# Mutating a nanobody against a Clostridium glutaredoxin-like protein

Target sequence: MIKIYSTPTCPWCKKTKEYLKSKNIDFVDVNVADDMKEREEMRSLSKQSGVPVINIDGNIIVGFNKAEIDKLIEK

Starting nanobody (VHH): QVQLVESGGGLVQAGGSLRLSCAASGRTSSLGAMGWYRQAPGKQRELVAAISDDGIINYGDFVKGRFTISRGNAKNTVYLQMNSLSVEDTAVYYCAASRFYYAGEFKYDVEAMDYWGQGTQVTVSS

Predicted structure:
Amino acid sequence: MIKIYSTPTCPWCKKTKEYLKSKNIDFVDVNVADDMKEREEMRSLSKQSGVPVINIDGNIIVGFNKAEIDKLIEK
Amino acid sequence: QVQLVESGGGLVQAGGSLRLSCAASGRTSSLGAMGWYRQAPGKQRELVAAISDDGIINYGDFVKGRFTISRGNAKNTVYLQMNSLSVEDTAVYYCAASRFYYAGEFKYDVEAMDYWGQGTQVTVSS
Repeated sequence: MIKIYSTPTCPWCKKTKEYLKSKNIDFVDVNVADDMKEREEMRSLSKQSGVPVINIDGNIIVGFNKAEIDKLIEK
Repeated sequence: QVQLVESGGGLVQAGGSLRLSCAASGRTSSLGAMGWYRQAPGKQRELVAAISDDGIINYGDFVKGRFTISRGNAKNTVYLQMNSLSVEDTAVYYCAASRFYYAGEFKYDVEAMDYWGQGTQVTVSS
């Protein structure tokens, strides 16, 4: 299961989602701007407040890191 | 929600110093970053300095070591120490804050800021 913590106005969040869509990968998109519980979950997992944060089967990626995403989705 | 109030602006001679203060009130525990932006007449608003909740600081290229951003003990106040001021530093200085910033590569784009103060005028005379 892939989960993306994002905000509607974040350009890198948009790029992350577009990248995963381009690879036909399903994900859950969580808008942390309006959901305090999900925001705190993101902060707990990543230890910081920046977006995007991507959880790929328990592996946490901070920011749009194409190389790290590729390693996890191909393996 | 969050209100930002700037203080410390004013008139100063070239070569002089000013210290700006910004106090946040309201739901400040949700803030991930605070910073300073400036806008001179006819120019676009530009980053001066910003600091994140994990302590990462970024300055605008024009600062060149002359300004220092710092955070108060309660993390809802930020300061900007401005030294070696020149006429080109004349602008309205705005405090800004956001709940989020761009992760990985530290960026404080104007578009990322959620809250803005009303601004404080800094005027540097020759």

The target was the uncharacterized glutaredoxin-like 8.6 kDa protein from the rubredoxin operon of Clostridium pasteurianum. Its site comprised Thr7 and the Thr9 to Trp12 segment, a patch including Val32, Ala33, Arg39, Met42 and Arg43, the Gln48 to Pro52 loop, and Val62 and Gly63.

All structures and binding outcomes here were computed, and none was measured. Numbering is sequential along each chain and follows no antibody scheme. "The template" means the best design at that point.

## Trial 1: G32T, D53M

The starting nanobody had no reliable placement on the target, so its Gly32 (CDR1) and Asp53 (CDR2) had no assignable contacts. With threonine and methionine there, it was no more likely to bind, by the model. The pose stayed uncertain and the template was kept.

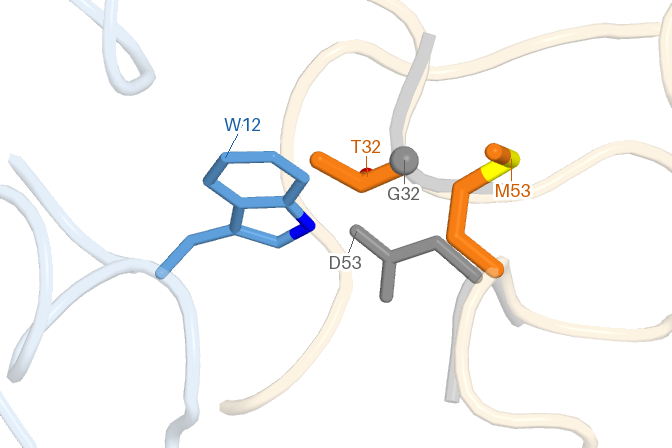
D53M and G32T with target Trp12, the old binder overlaid on the new pose (old side chains gray, new ones orange, target residues blue). Only one of the repeated predictions is pictured each time, with dashes for its possible hydrogen bonds; the text follows the consensus of the predictions, so the two can differ.

## Trial 2: R99K, F100M, A103Y

These mutations replaced CDR3's Arg99, Phe100 and Ala103, none of which had a defined partner. Predicted affinity stayed equally poor. Without a dependable pose, there were no contacts to interpret.

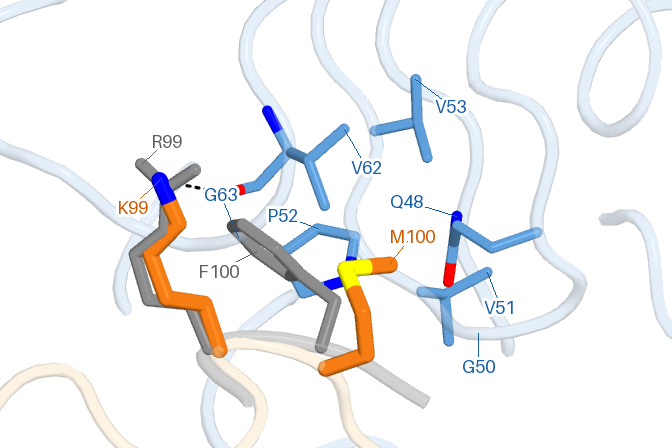
F100M and R99K with target Gln48, Val51 and Val62, the old binder overlaid on the new pose.

## Trial 3: D53Q, A103W

Binder Asp53 lost its charge and Ala103 gained a large aromatic side chain, again with no established contacts to lose. The model found this variant just as unlikely to bind. It never settled on the target, and the starting sequence remained the template.

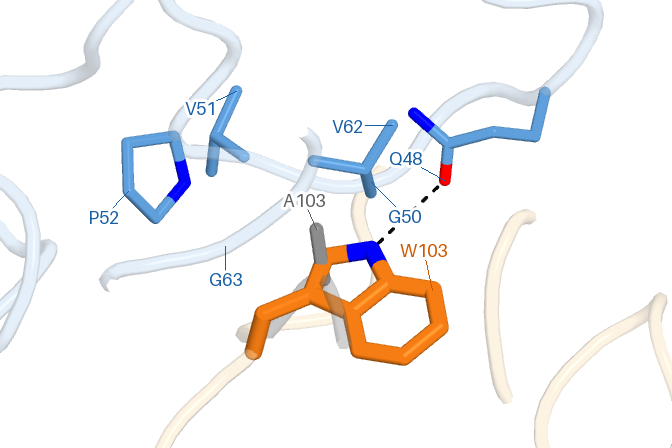
A103W with target Gln48, Gly50 to Pro52, Val62 and Gly63.

## Trial 4: Y101W, Y102F, A103V

Consecutive CDR3 residues, all without defined contacts, became more hydrophobic. The result was expected to be a stronger binder and became the template.

Binder Trp101 lay against target Ser49 and Gly50, while Phe102 met target Thr9, Cys10, Pro11 and Val51. Binder Val103 covered target Gly50, Val51, Val62 and Gly63. The backbones of Trp101 and Val103 both hydrogen-bonded to that of target Val51. This strand-like pairing, surrounded by nonpolar side chains, plausibly anchored the loop, though no single mutation could be credited.

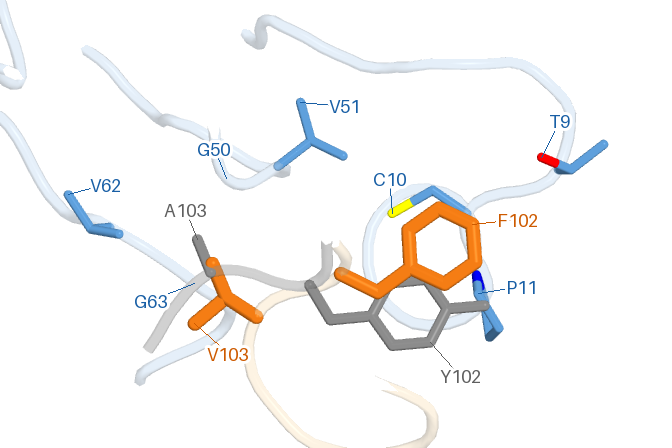
A103V and Y102F with target Thr9 to Pro11, Val51 and Val62.

## Trial 5: D54N, F100I

Asp54 in CDR2 had touched target Gln48, and Phe100 in CDR3 had contacted target Thr7, Val32, Ala33, Arg39 and Met42. Predicted affinity was higher with asparagine and isoleucine, and both were carried forward.

Binder Asn54 still touched target Gln48, Ile100 sat against target Val32, Arg39 and Val51, and Trp101 added a backbone hydrogen bond to target Ser49. The smaller isoleucine may have let CDR3 settle along the target loop. There were apparent costs: binder Ser30 and Arg99 lost hydrogen bonds, and Arg99 now pressed against the similarly charged target Arg39.

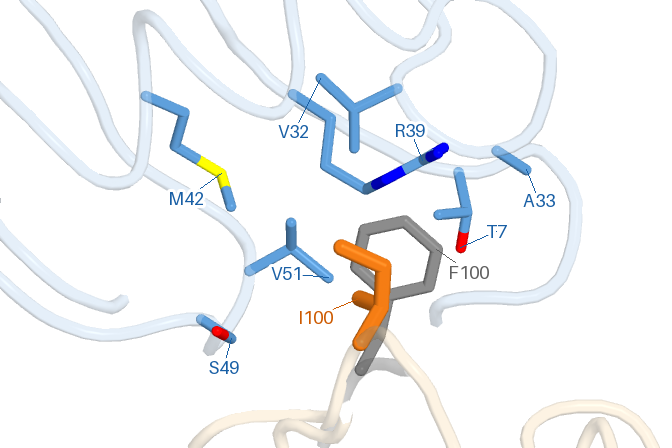
F100I with target Thr7, Val32, Ala33, Arg39, Met42 and Val51.

## Trial 6: F106P, K107L, A112S

Phe106, Lys107 and Ala112, further along CDR3, had made no persistent target contact. Replacing them made the design more likely to bind, by the model, and it became the template.

The new residues also stayed clear of the target, but neighbouring binder Glu105 now touched target Pro11 and hydrogen-bonded to target Trp12. Proline restricts the backbone and may have helped position Glu105, although its effect was not isolated.

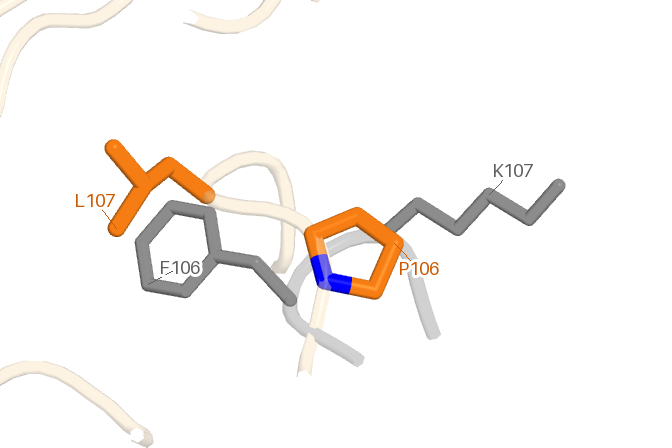
F106P and K107L, with no target residue close enough to draw.

## Trial 7: N58D, S98A

Neither Asn58 in CDR2 nor Ser98 in CDR3 had consistently reached the target. Predicted affinity rose, so both mutations joined the template.

Binder Asp58 and Ala98 made no lasting contact either. Elsewhere, binder Pro106 met target Pro11, Val103 regained contact with target Val62, and Glu105 traded its earlier contacts for a backbone hydrogen bond to target Trp12. Binder Ile100 lost a contact with target Thr7. Loop shape may have changed, but the contacts did not clearly explain the gain.

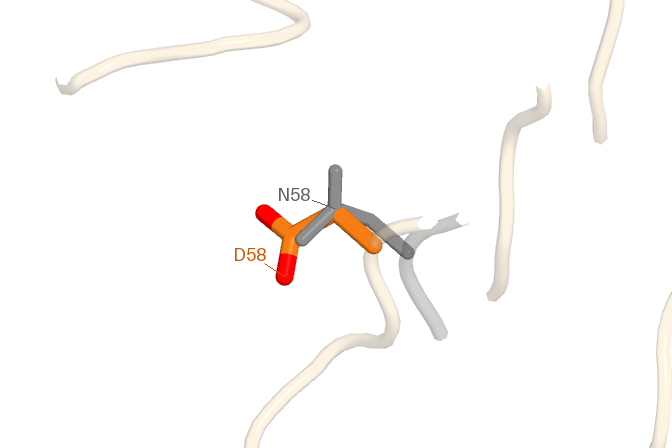
N58D, with no target residue close enough to draw.

## Trial 8: I57T, W101Y, V103P

Ile57 in CDR2 had no regular partner, whereas binder Trp101 and Val103 had paired with the backbone of the target's Ser49 to Val51 stretch. This variant was expected to be a far weaker binder and was dropped.

No reliable pose remained. Proline lacks an amide hydrogen and suits strand pairing poorly, making V103P a reasonable suspect, though the other mutations may have contributed.

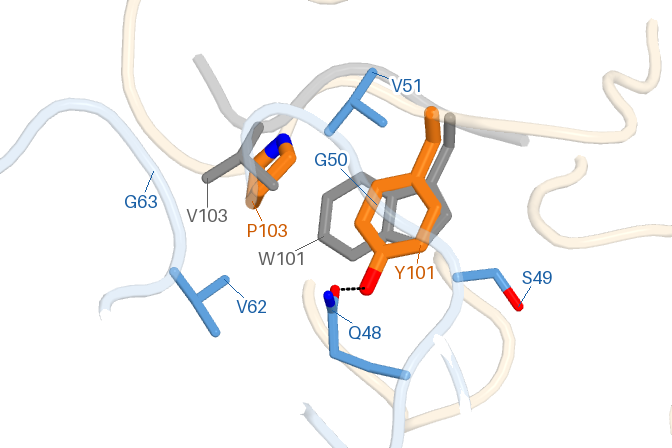
V103P and W101Y with target Gln48 to Val51, Val62 and Gly63.

## Trial 9: G32W, F102G, V103I

Binder Gly32 had grazed target Ser49, Phe102 had covered target Thr9 to Pro11 and Val51, and Val103 had lain by target Val51 and Val62. Predicted affinity fell sharply, leaving the template unchanged.

The nanobody could no longer be placed with confidence. Glycine removed a broad hydrophobic surface at 102, while the larger residues at 32 and 103 may have crowded the interface.

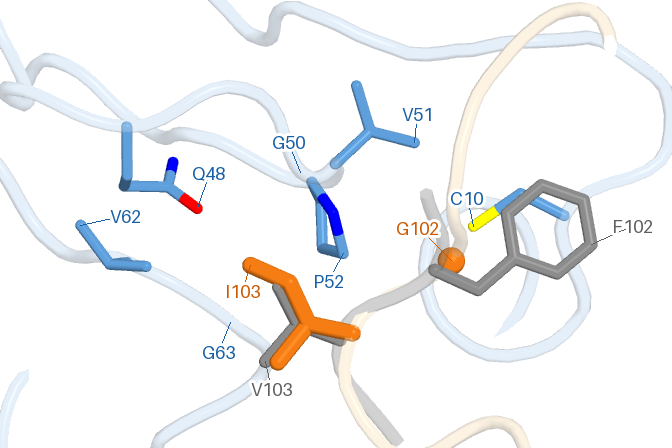
V103I and F102G with target Cys10, Gly50, Val51 and Val62.

## Trial 10: I100F, W101Y

Both mutations restored starting residues. Binder Ile100 had touched target Val32, Arg39 and Val51, and Trp101 had rested on target Ser49 and Gly50. By the model, the reversion was less likely to bind, and it was not kept.

Binder Phe100 recovered its wider footprint but lacked the target Val51 contact. Tyr101 hydrogen-bonded to target Gln48 but lost the backbone bond to target Ser49. Binder Arg99 also left target Arg39. A close fit along the target loop seemed to matter more than broader contact or relief of that repulsion.

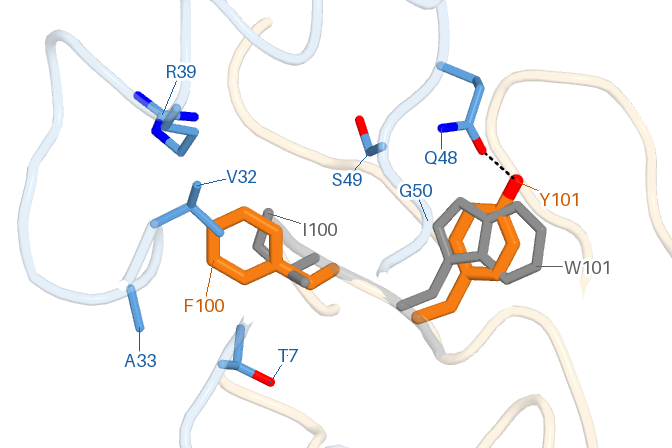
I100F and W101Y with target Val32, Arg39 and Gln48 to Gly50.

## Trial 11: S30E, W101Y

Ser30 in CDR1 had bonded through its backbone to target Arg43, and binder Trp101 had lain along target Ser49 to Val51. The pair of mutations lowered predicted affinity, so the template stood.

Both positions kept their backbone bonds, and Tyr101 added a hydrogen bond to target Gln48. However, binder Asp53 lost its packing against target Ser49, as did binder Phe102 against target Val51. Tryptophan's larger ring may have supported the surrounding fit better, although a cost from Glu30 could not be excluded.

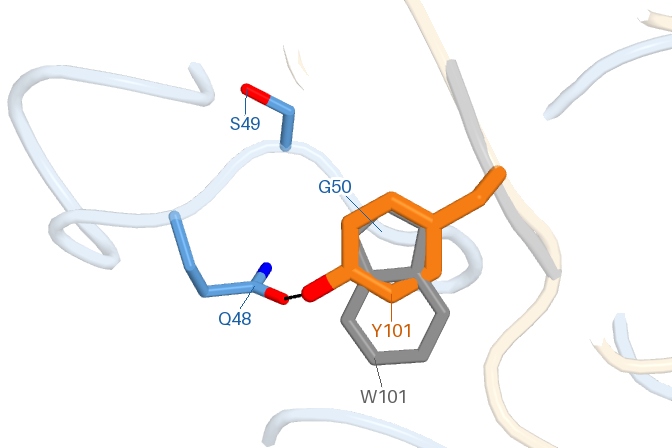
W101Y with target Gln48, Ser49 and Gly50.

## Trial 12: R99D, F102I, V103T

Binder Arg99 had sat against target Arg39, Phe102 against target Thr9 to Pro11 and Val51, and Val103 against the target's Val51 and Val62 patch. Predicted affinity was about the same, and the template was retained.

Binder Asp99 formed a salt bridge with target Arg39 and a backbone hydrogen bond to target Arg43. Thr103 kept most of valine's contacts and added a hydrogen bond to the target Val51 backbone. Ile102 reached only target Cys10 and Trp12, and Pro106 left target Pro11. Better polar pairing may have offset poorer packing.

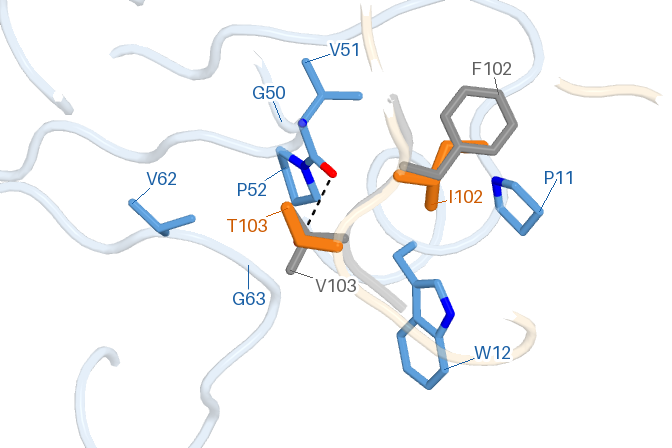
V103T and F102I with target Pro11, Trp12, Val51 and Val62.

## Trial 13: L31I, D58N, F102Y

Leu31 in CDR1 had only brushed target Arg43, binder Asp58 had no stable contact, and Phe102 had occupied the patch around target Cys10. The model expected a weaker binder, and the mutations were discarded.

Binder Tyr102 kept the ring contacts and hydrogen-bonded to target Thr9, while Asp53 gained a salt bridge to target Arg43. Yet binder Val103 lost target Val62, and Glu105 lost its backbone bond to target Trp12. Either the added hydroxyl or the reversal at 58 might have shifted CDR3.

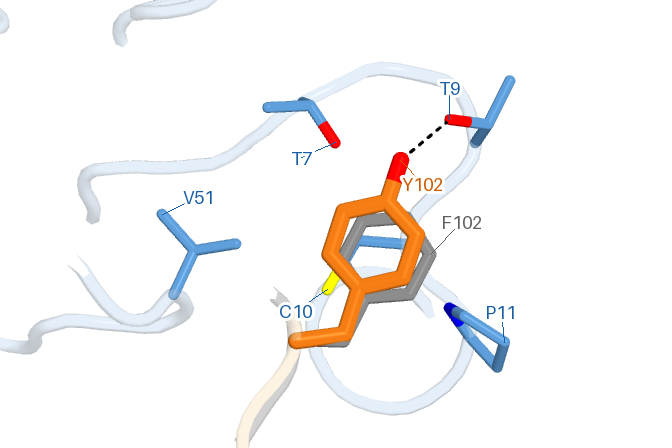
F102Y with target Thr7, Thr9 to Pro11 and Val51.

## Trial 14: D53S, N54Y, E105L

Binder Asp53 had hydrogen-bonded to the side chain and backbone of target Ser49 and, like Asn54, touched target Gln48. The backbone of binder Glu105 had bonded to target Trp12. Binding became far less likely, by the model, and the template stayed.

The pose was too uncertain to read. Serine may have been too short to replace Asp53, or tyrosine too bulky at 54, but the mutations could not be separated.

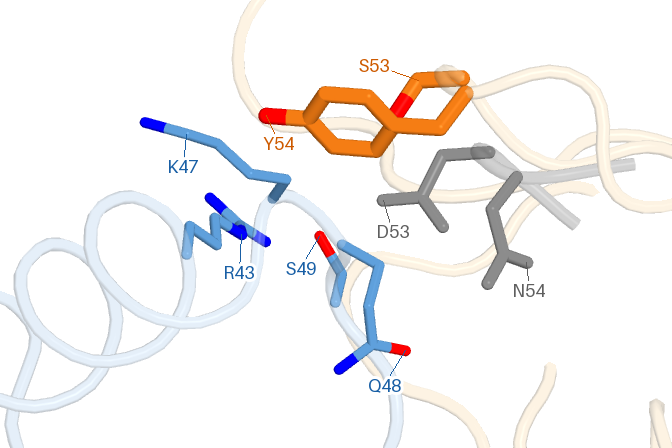
N54Y and D53S with target Arg43, Lys47, Gln48 and Ser49.

## Trial 15: L31A, G32Y, E105N

Binder Leu31 and Gly32 had made glancing contact with target Arg43 and Ser49, respectively, and Glu105 had its backbone bond to target Trp12. Predicted affinity was far lower, and nothing was carried forward.

As in trial 9, an aromatic residue at 32 accompanied the loss of a dependable pose. That suggested limited room there, although Glu105 had likewise been replaced in another variant that lost its pose.

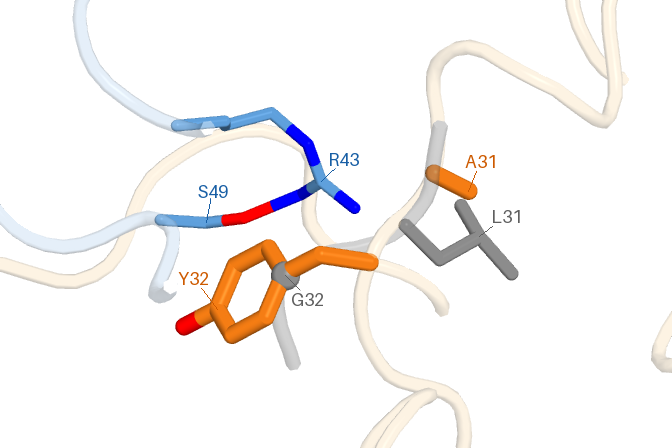
G32Y and L31A with target Arg43 and Ser49.

## Trial 16: D53T, N54H, W101Y

Binder Asp53, Asn54 and Trp101 had together engaged target Gln48 to Val51. The variant was expected to bind much more weakly and did not replace the template.

Binder His54 contacted target Lys47 and Gln48, and Tyr101 kept the backbone pairing while adding hydrogen bonds. Thr53, however, merely skimmed target Ser49, and Glu105 lost its bond to target Trp12. Together with trial 14, this pointed to Asp53's hydrogen bonds as hard to replace, without proving it.

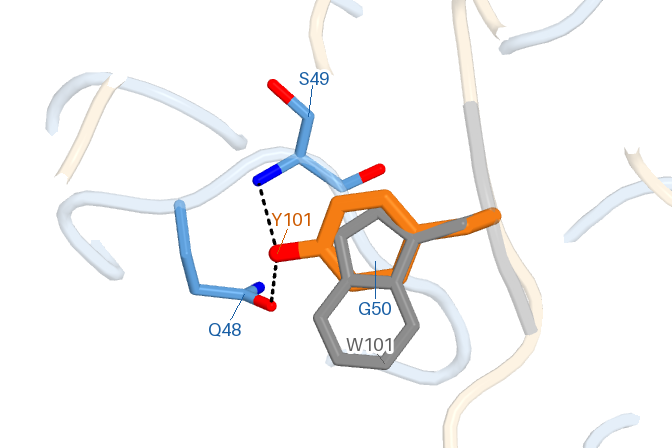
W101Y with target Gln48, Ser49 and Gly50.

## The final design and what the predictions favored

The best design came from trial 7 and carried D54N, N58D, S98A, F100I, Y101W, Y102F, A103V, F106P, K107L and A112S. Its predicted affinity was far higher than the starting nanobody's, and its interface was modelled with moderate confidence.

Final sequence: QVQLVESGGGLVQAGGSLRLSCAASGRTSSLGAMGWYRQAPGKQRELVAAISDNGIIDYGDFVKGRFTISRGNAKNTVYLQMNSLSVEDTAVYYCAAARIWFVGEPLYDVESMDYWGQGTQVTVSS

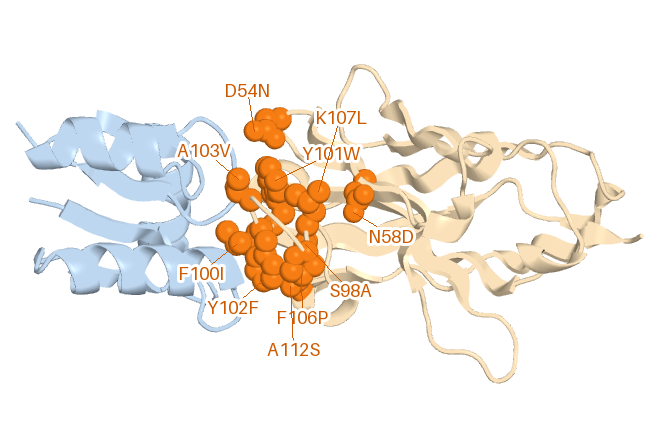
The final complex, with the target pale blue, the binder pale orange and side chains that differ from the start as orange spheres.

Because mutations came in groups, preferences at single positions remained inferences. The predictions favored a CDR3 whose backbone paired with target Ser49 and Val51, surrounded by hydrophobic side chains. On the binder, that meant a branched Ile100, a large aromatic Trp101, Phe102 against target Thr9 to Pro11, and a compact Val103. They also favored binder Asp53 hydrogen-bonding to target Ser49, Asn54 beside target Gln48, and a loop shape that brought Glu105 and Pro106 to target Trp12 and Pro11. Binder Ser29 and Ser30 engaged target Arg43 through their backbones, and the combination of Asp99, Ile102 and Thr103 was tolerated without a gain.

The predictions disfavored binders carrying an aromatic residue at 32, tyrosine at 101 or 102, glycine at 102, proline at 103, or serine or threonine at 53. Extra hydrogen bonds and salt bridges did not raise predicted affinity when the existing fit loosened around them.